# Side-chain recognition of a helix-turn-helix protein by an antibody Fv

The target is a helix-turn-helix domain-containing protein from Paenibacillaceae.

Target sequence: MRYYTLSEVANKLTKASRNMLVTQERVWHWIEKEGLHAERVPDNIRVGTRPYLIAESDLISFLQEKGWNVDLIFPA

Starting Fv, numbered sequentially along each chain: VH: QVQLQQSGAELARPGASVKLSCKATGYTDTDLPIQWVKQRPGQGMEWIGAILPETGKTRYTQKFKGKATLTADKSSSTAFMQLRSLASEDSAVYYCARPNDGVLLYNMDYWGQGTTLTVSS VL: QAVVTQESALTTSPGETVTLTCRSSTGAITDSDIVNWVQEKPDHLFTGLIGGTSNRVPGVPARFSGSLIGDKAALTITGAQTEDEAIYFCALFVKGTVVFGGGTKLTVL

A model of the two together, with the target as the first chain:
């Protein structure tokens, strides 16, 4: 199972979107307030500014529900 | 440049069916949905549904399930909407719309000129 | 069922800045939501202005911008022009479908 840091999600979506910046803060708000599921990482393991990893399946499900083209963003 | 060319005006009798078309021009590497919108005077804008022409996958607003059927011919880049069991409330201008690119599927960046449907009593 | 609400009418003057708003009955419009702004001019001429809440459609003049303000989506016209007199619709992707606002008639005098 592929997992992403908040930074990796932000970069992936920004790269896919020619005209839209997706920030780590925006991804964090999706976790905190919009129902994007993420695994909390133990405090002794650092994965960037915020202690979360996001499973690819959870990311795809969230983005698809919000109208993103997951087939374009996550090609086979 | 992207253009959406819709079929001409339609006059129909109650109980009949009609098939409207929307031809998208301009090459794209990505399957982009053609979306359909109904506009009646005083009723505002209603989203009917969308079709991905390459796969044929469809999505409908609940109100239009059973009323509208979306199909596409990928070889001609043409989407179709069939409206069945026509009644006076189906008299409207119908638009197709499409996103500019494939990242956000339901952007409505480009619009057809509209097709007026009149259902006579 | 979501209801999307816009001002029914606004009046501005050439050169002025005007902001149109778009509100959802289901709650705040947030940065995870996708909002479109479209312009309708006489004889049913529809033009997409903004997609993805803030992304101008190619060829749309820079005076049009989209944003979130508080709980609402907003379309701002900075330095309105007489040709901007039109009806403006917002559309929100909600639960797998698109819901339109009632439209704002903008008058430029």
């Amino acid at each position: 199972m592929r997992y992403y840091t908040l930074s990796e999600v932000a970069n992936k979506l920004t790269k896919a979107s020619r005209n839209m910046l997706v920030t780590q803060e925006r991804v964090w708000h999706w976790i905190e307030k919009e129902g994007l599921h993420a695994e909390r990482v133990p405090d002794n393991i650092r994965v960037g500014t915020r202690p979360y990893l996001i499973a690819e399946s959870d990311l795809i499900s969230f983005l698809q529900e919000k109208g993103w083209n997951v087939d374009l963003i996550f090609p086979a | 440049q992207v253009q959406l060319q819709q079929s001409g005006a339609e006059l129909a009798r109650p109980g009949a069916s009609v098939k409207l078309s929307c031809k998208a021009t301009g090459y794209t590497d990505t399957d982009l949905p053609i979306q359909w919108v109904k506009q009646r005077p005083g009723q505002g804008m209603e989203w009917i549904g969308a079709i991905l022409p390459e796969t044929g996958k469809t999505r409908y607003t609940q109100k239009f399930k059973g009323k509208a059927t979306l199909t596409a011919d990928k070889s001609s880049s043409t989407a179709f909407m069939q409206l069945r069991s026509l009644a006076s409330e189906d008299s409207a201008v119908y638009y197709c719309a499409r996103p500019n690119d494939g990242v956000l599927l339901y952007n409505m960046d480009y619009w057809g000129q509209g097709t007026t449907l009149t259902v006579s009593s | 069922q979501a209801v999307v609400t816009q001002e029914s009418a606004l009046t501005t003057s050439p050169g002025e800045t005007v902001t149109l708003t778009c509100r959802s009955s289901t709650g705040a419009i947030t940065d995870s939501d996708i909002v479109n702004w479209v312009q309708e001019k006489p004889d049913h001429l529809f033009t997409g202005l903004i997609g993805g809440t803030s992304n101008r459609v190619p060829g749309v003049p820079a005076r049009f911008s989209g944003s979130l303000i508080g709980d609402k989506a907003a379309l701002t016209i900075t330095g309105a022009q007489t040709e901007d007199e039109a009806i403006y619709f917002c559309a929100l992707f909600v639960k797998g479908t698109v819901v339109f606002g009632g439209g704002t008639k903008l008058t430029v005098l």

All structures here are modelled, so every effect on binding is a prediction rather than a measurement.

## CDR-H3 and the light-chain loops

Step 1 looks at VH L104I with VL S32D, and the predicted call is sharply reduced binding. In the starting design, which is the first baseline, VH L104 rests against target M20 and W68, while VL S32 touches target W30 and hydrogen-bonds to E34 and K66. The variant cannot be placed reliably on the target, so its contacts are unknown. An aspartate might be repelled by target E34, but the branching of isoleucine could also matter. Neither swap is kept.

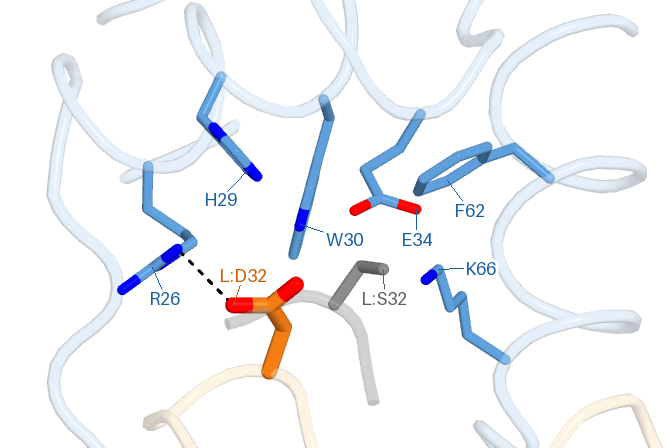
VL S32D beside target R26, H29, W30, E34, F62 and K66, with the old side chain gray, the new one orange and target residues blue. In every panel, a dashed line is a polar contact in that particular model; a bond that most other predictions lack is treated as absent in the text.

In step 2, engagement of the target by the VH G102M, VH L104F and VL N55T variant is predicted to wane. VH M102 keeps the backbone hydrogen bond to target N69 and reaches L72, and VH F104 has the same partners as leucine. However, VL T55 lacks the asparagine's contact with target M20, and VH V103 leaves target A16. These losses may outweigh the gains, which include a salt bridge from VL D31 to target R26. The baseline stands.

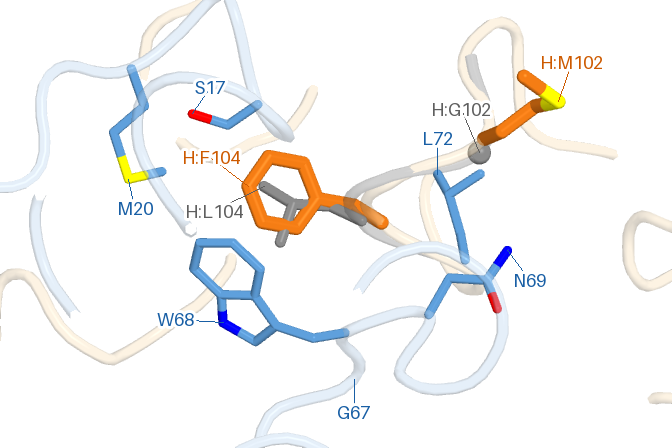
VH L104F and VH G102M with target S17, M20, G67, W68, N69 and L72.

The computed binding call for step 3, VH N100G with VL N55S, is essentially no change. VH N100 only grazes target R18, so glycine has little to give up. VL S55 loosens the packing that asparagine makes against target N19 and M20, apparently at little cost. The swaps are not carried forward.

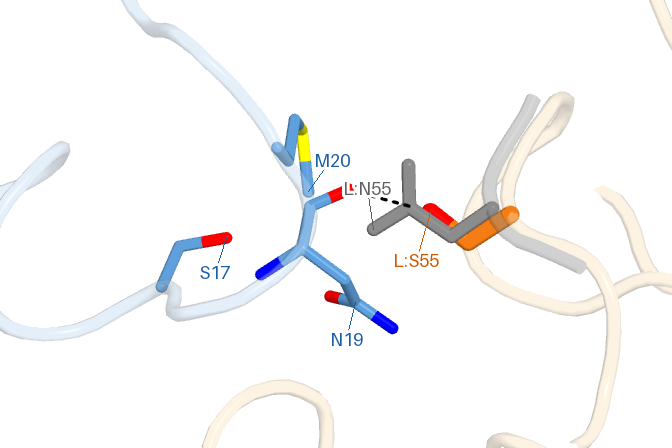
VL N55S near target S17, N19 and M20.

## CDR-L1 at target E34 and K66

Step 4 assesses VL S32P with VL I34L, and modelled binding is weaker than the baseline's. Proline has no hydroxyl to bond with target E34 and K66, and it lies against R26 instead. VL L34 gives up target G67 and only brushes K66. Nearby, VL T30 loses its packing on target E34 and VL D31 its backbone bond to target R26, suggesting a disturbance along the loop. Both swaps are dropped.

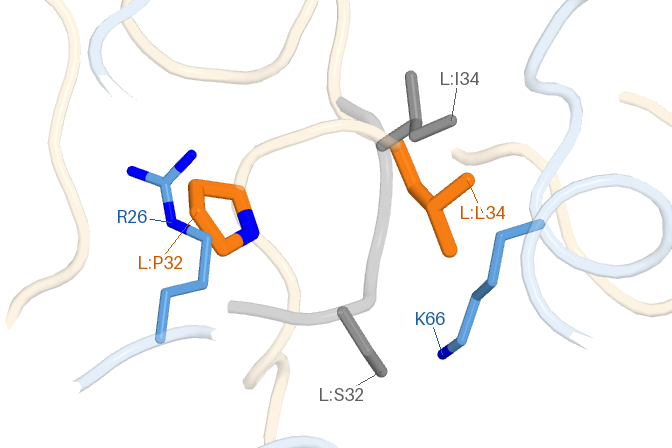
VL S32P and VL I34L with target R26 and K66, the old binder laid onto the new pose.

With VH D101P and VL S32G in step 5, predicted engagement weakens. VL G32 merely skims the serine's partners, and VH P101 loses a faint contact with target R18. The Fv shifts, gaining a salt bridge from VH K57 to target D71, while VH G102 loses its bond to target N69 and VH V103 leaves target A16 and S17. The missing serine hydroxyl may help fix the pose, although the proline could equally be responsible. The starting design remains the baseline.

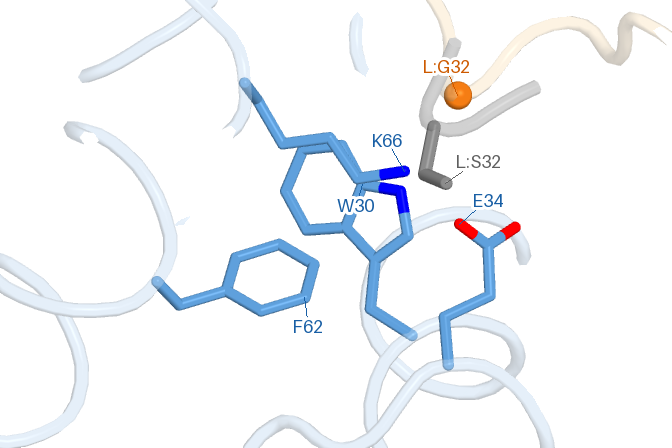
VL S32G facing target W30, E34, F62 and K66.

## CDR-H3 between target R18 and L72

The predicted binding call for step 6, VH G102P alone, is a gain. Proline preserves the backbone bond to target N69, and its ring adds packing against R18 and L72. Its neighbours also engage: the VH N100 backbone bonds to target R18, and VH D101 settles against target S17. Added packing and a stiffer loop plausibly outweigh two drawbacks, the approach of VH R98 to the like-charged target R18 and the loss of VL N55 packing on target N19. This variant becomes the baseline.

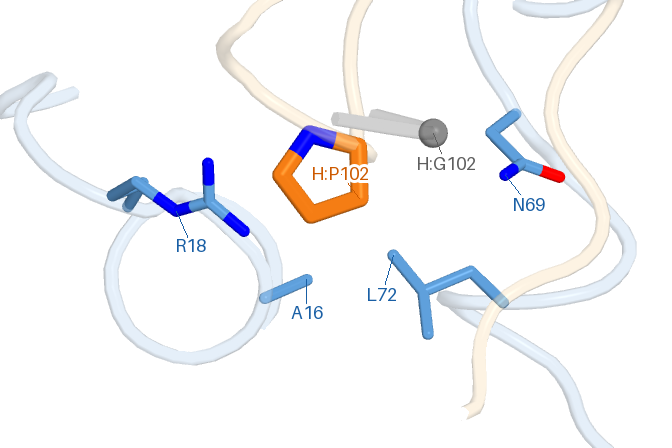
VH G102P among target A16, R18, N69 and L72.

Step 7 examines VH P102T, which is predicted to reduce binding greatly. Threonine retains the backbone bond to target N69, but the packing on R18 and L72 disappears, along with the contacts just gained by VH N100 and D101. This single swap supports the inference that the ring both supplies contact surface and organizes its neighbours. Proline stays.

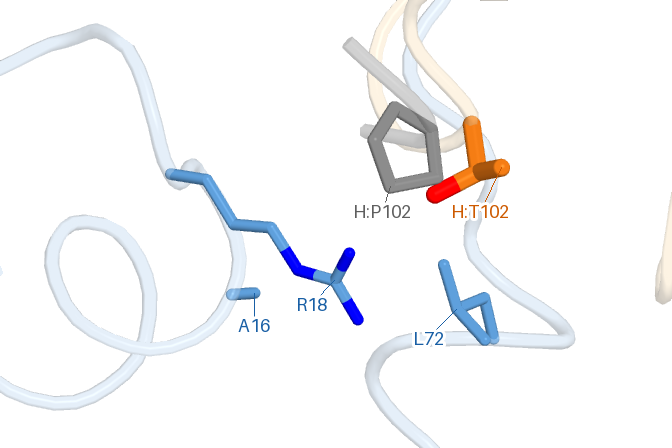
VH P102T with target A16, R18 and L72.

## Around target K66 and G67

In step 8, engagement by the VH L32E, VL S32K and VL F93Y variant is expected to fall steeply. Salt bridges form from VH E32 to target R18, VL K32 to target E34 and VH K57 to target D71, while VL Y93 keeps the phenylalanine's partners. Yet the new lysine also lies close to target K66. A site bearing both charges may suit a neutral hydroxyl better, though no swap is isolated here. All three are discarded.

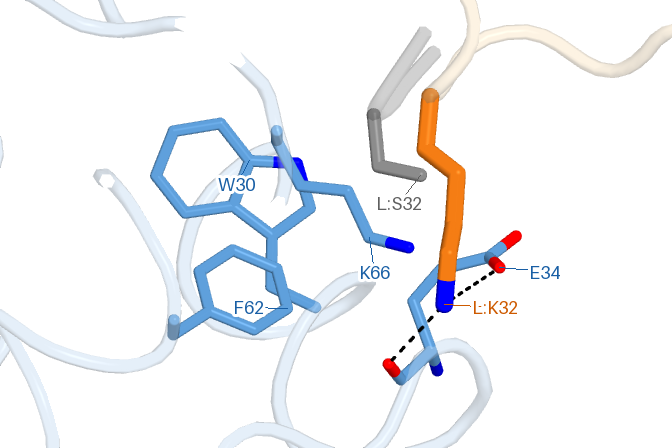
VL S32K beside target W30, E34, F62 and K66.

The computed call for step 9, combining VH D101S, L105D and Y106F, is a large loss of binding. In the baseline, VH D101 contacts target S17 and R18, VH Y106 touches target G67, and VH L105 lies on target W68 and N69 while bonding to the G67 backbone. The variant yields no dependable pose for comparison. Placing a carboxylate against tryptophan is one possible cost. The baseline is unchanged.

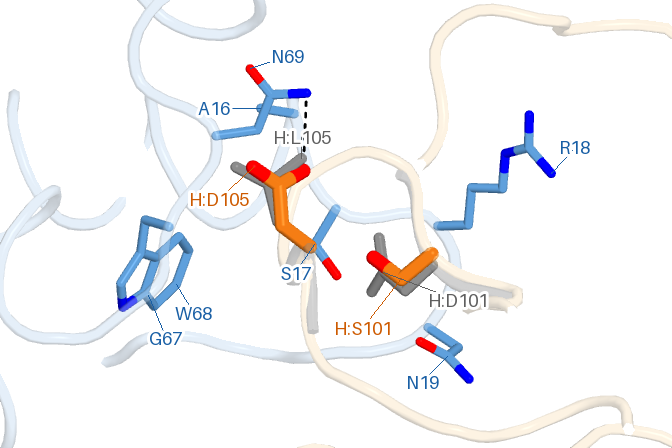
VH D101S and VH L105D with target A16 to N19 and G67 to N69.

## Target A16 and the E34 helix

Step 10 assesses VH V103A with VL T30A, and predicted binding is stronger than the baseline's. VH A103 loses target I73 but keeps A16, S17, W68 and the backbone bond to N69. VL A30 still touches target E34, without threonine's hydrogen bond. Since both swaps remove contacts, the benefit may be indirect: VL D31 gains a salt bridge to target R26 and a backbone bond to E34, and VH R98 is no longer close to target R18. Both alanines enter the baseline.

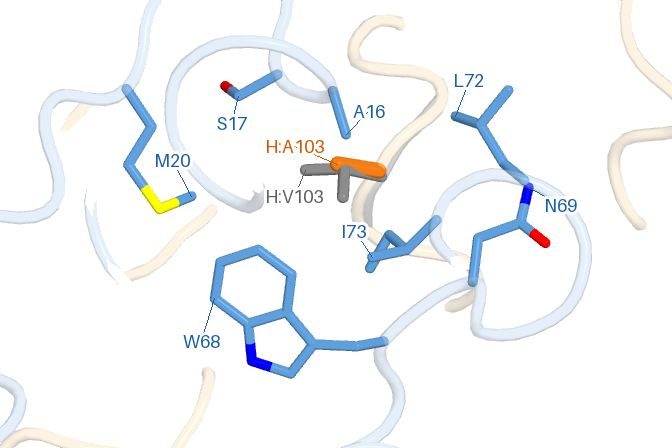
VH V103A among target A16, S17, M20, W68, N69, L72 and I73.

In step 11, modelled engagement by the VL S32Q, I34Q and R56L variant declines. VL Q32 bonds to the target E34 backbone but lacks serine's hydrogen bond to K66 and its contact with W30. VL Q34 gains a bond to the target K66 backbone and packing on W68. Meanwhile, VL L56 makes no lasting contact, and VL N55 loses its bond to target N19. The new contacts apparently fail to repay these losses, and the swaps are set aside.

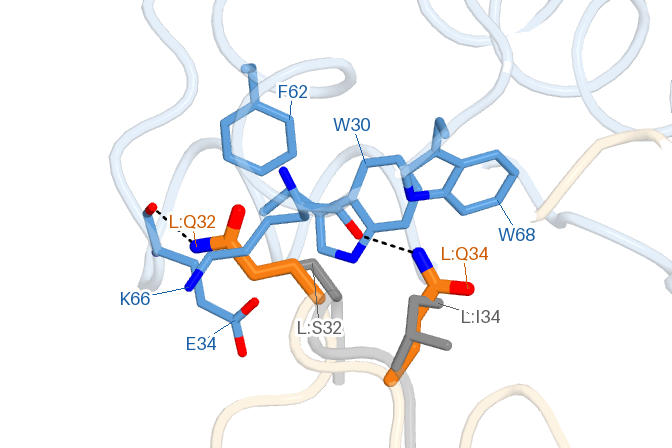
VL S32Q and VL I34Q with target W30, E34, F62, K66 and W68.

## Acidic side chains of CDR-L1

For step 12, VH D31F with VL A30T and VL D31T, the predicted binding call is a heavy loss. VH F31 finds no stable partner, and VL T30 restores its hydrogen bond to target E34. VL T31 also bonds to E34 but forfeits the aspartate's salt bridge to target R26 and hydrogen bond to W30. Removing that carboxylate is a likely, though unisolated, cause. The baseline holds.

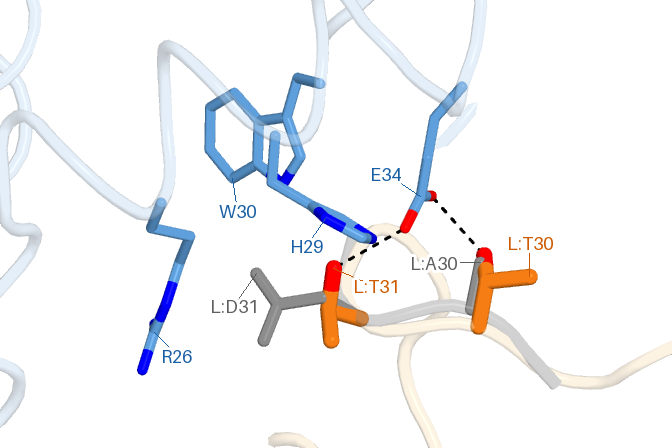
VL D31T and VL A30T near target R26, H29, W30 and E34.

Step 13 looks at VL D33Y, N55R and F93Y, and the prediction is much reduced binding. VL Y33 spreads over target M20, R26, W30 and W68 but surrenders the salt bridge to K66, and VL S32 loses its bond to the same lysine. VL R55 stays bonded to target N19, while VL Y93 loses target E65. Polar pairing with target K66 may be worth more than added aromatic surface. None of the swaps is retained.

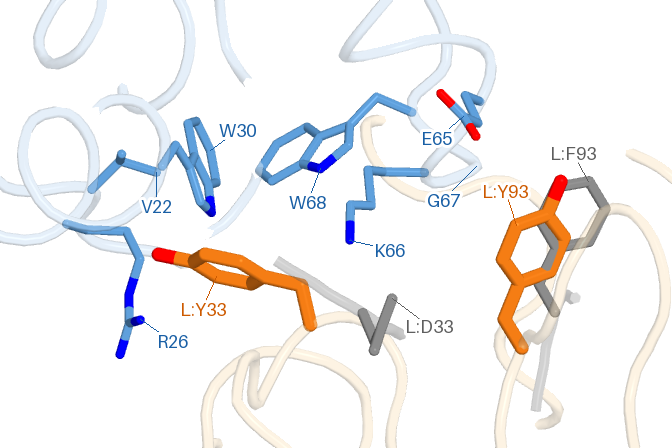
VL F93Y and VL D33Y with target V22, R26, W30 and E65 to W68.

## Along the target loop from G67 to N69

In step 14, engagement by the VH A103P, VL S32I and VL F93W variant is predicted to drop sharply. VH P103 adds target I73, and VL W93 bonds to the target E65 backbone. VL I32 reaches target W68 but cannot make serine's side-chain bonds to E34 and K66. Hydrogen bonds also vanish from VH N100 to target R18, VH L105 to target G67 and VL N55 to target N19. Extra bulk seems to displace polar contacts, and the baseline is kept.

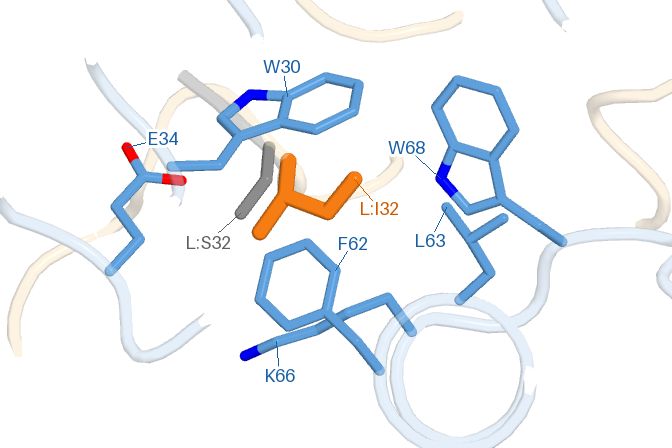
VL S32I among target W30, E34, F62, L63, K66 and W68.

Step 15 assesses VH N100Y, A103V and L105P, and computed binding is stronger than the baseline's. VH Y100 keeps the backbone bond to target R18 and trades a side-chain bond for packing on R18 and N19, as suits an aromatic ring beside arginine. VH V103 regains target I73 but leaves W68. VH P105, lacking an amide hydrogen, loses the bond to target G67 yet still covers W68 and N69. VL S32 and I34 draw closer to target W68, although VL N55 loses its bond to the target N19 backbone. Broader packing and a more rigid loop may explain the gain, and the three swaps are kept together.

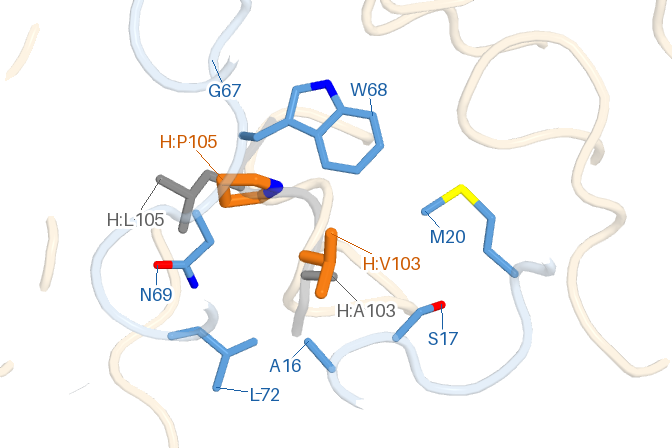
VH A103V and VH L105P with target A16, S17, M20, G67, W68, N69 and L72.

## The assembled interface

The best design is that of step 15, which is predicted to bind far better than the start. It carries VH N100Y, G102P and L105P with VL T30A, while VH position 103 has returned to valine.

Its sequence: VH: QVQLQQSGAELARPGASVKLSCKATGYTDTDLPIQWVKQRPGQGMEWIGAILPETGKTRYTQKFKGKATLTADKSSSTAFMQLRSLASEDSAVYYCARPYDPVLPYNMDYWGQGTTLTVSS VL: QAVVTQESALTTSPGETVTLTCRSSTGAIADSDIVNWVQEKPDHLFTGLIGGTSNRVPGVPARFSGSLIGDKAALTITGAQTEDEAIYFCALFVKGTVVFGGGTKLTVL

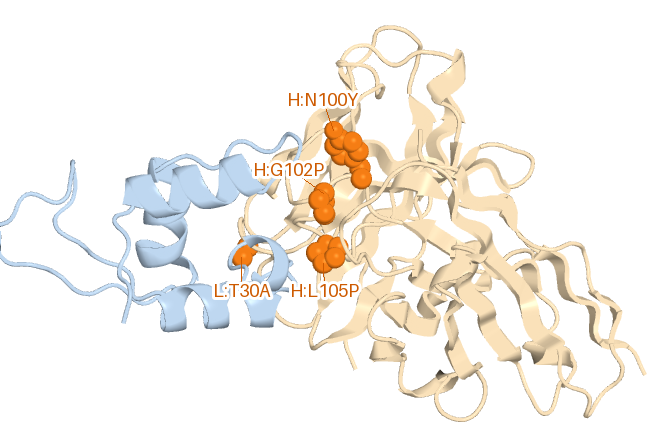
The whole final complex, with the target pale blue, the binder pale orange and side chains that differ from the start as orange spheres.

The predictions favor a stiff, largely nonpolar CDR-H3 against the target loops around R18 and W68. Proline at VH 102 has the clearest support, because single swaps test it. Tyrosine at VH 100 and proline at VH 105 are supported only in combination. Between them, VH D101 bonds to target S17 and R18, VH 103 accepts alanine or valine while pairing with the target N69 backbone, and VH L104 covers target M20 and W68.

In CDR-L1, the predictions favor short side chains: alanine at VL 30, aspartate at VL 31 for target R26 and W30, serine at VL 32 between target E34 and K66, and aspartate at VL 33 for target K66. Every variant replacing one of those three polar residues, or enlarging VL F93, is predicted to bind less well, although each also carries other swaps. The models thus argue against exchanging this compact polar network for bulk or for additional salt bridges.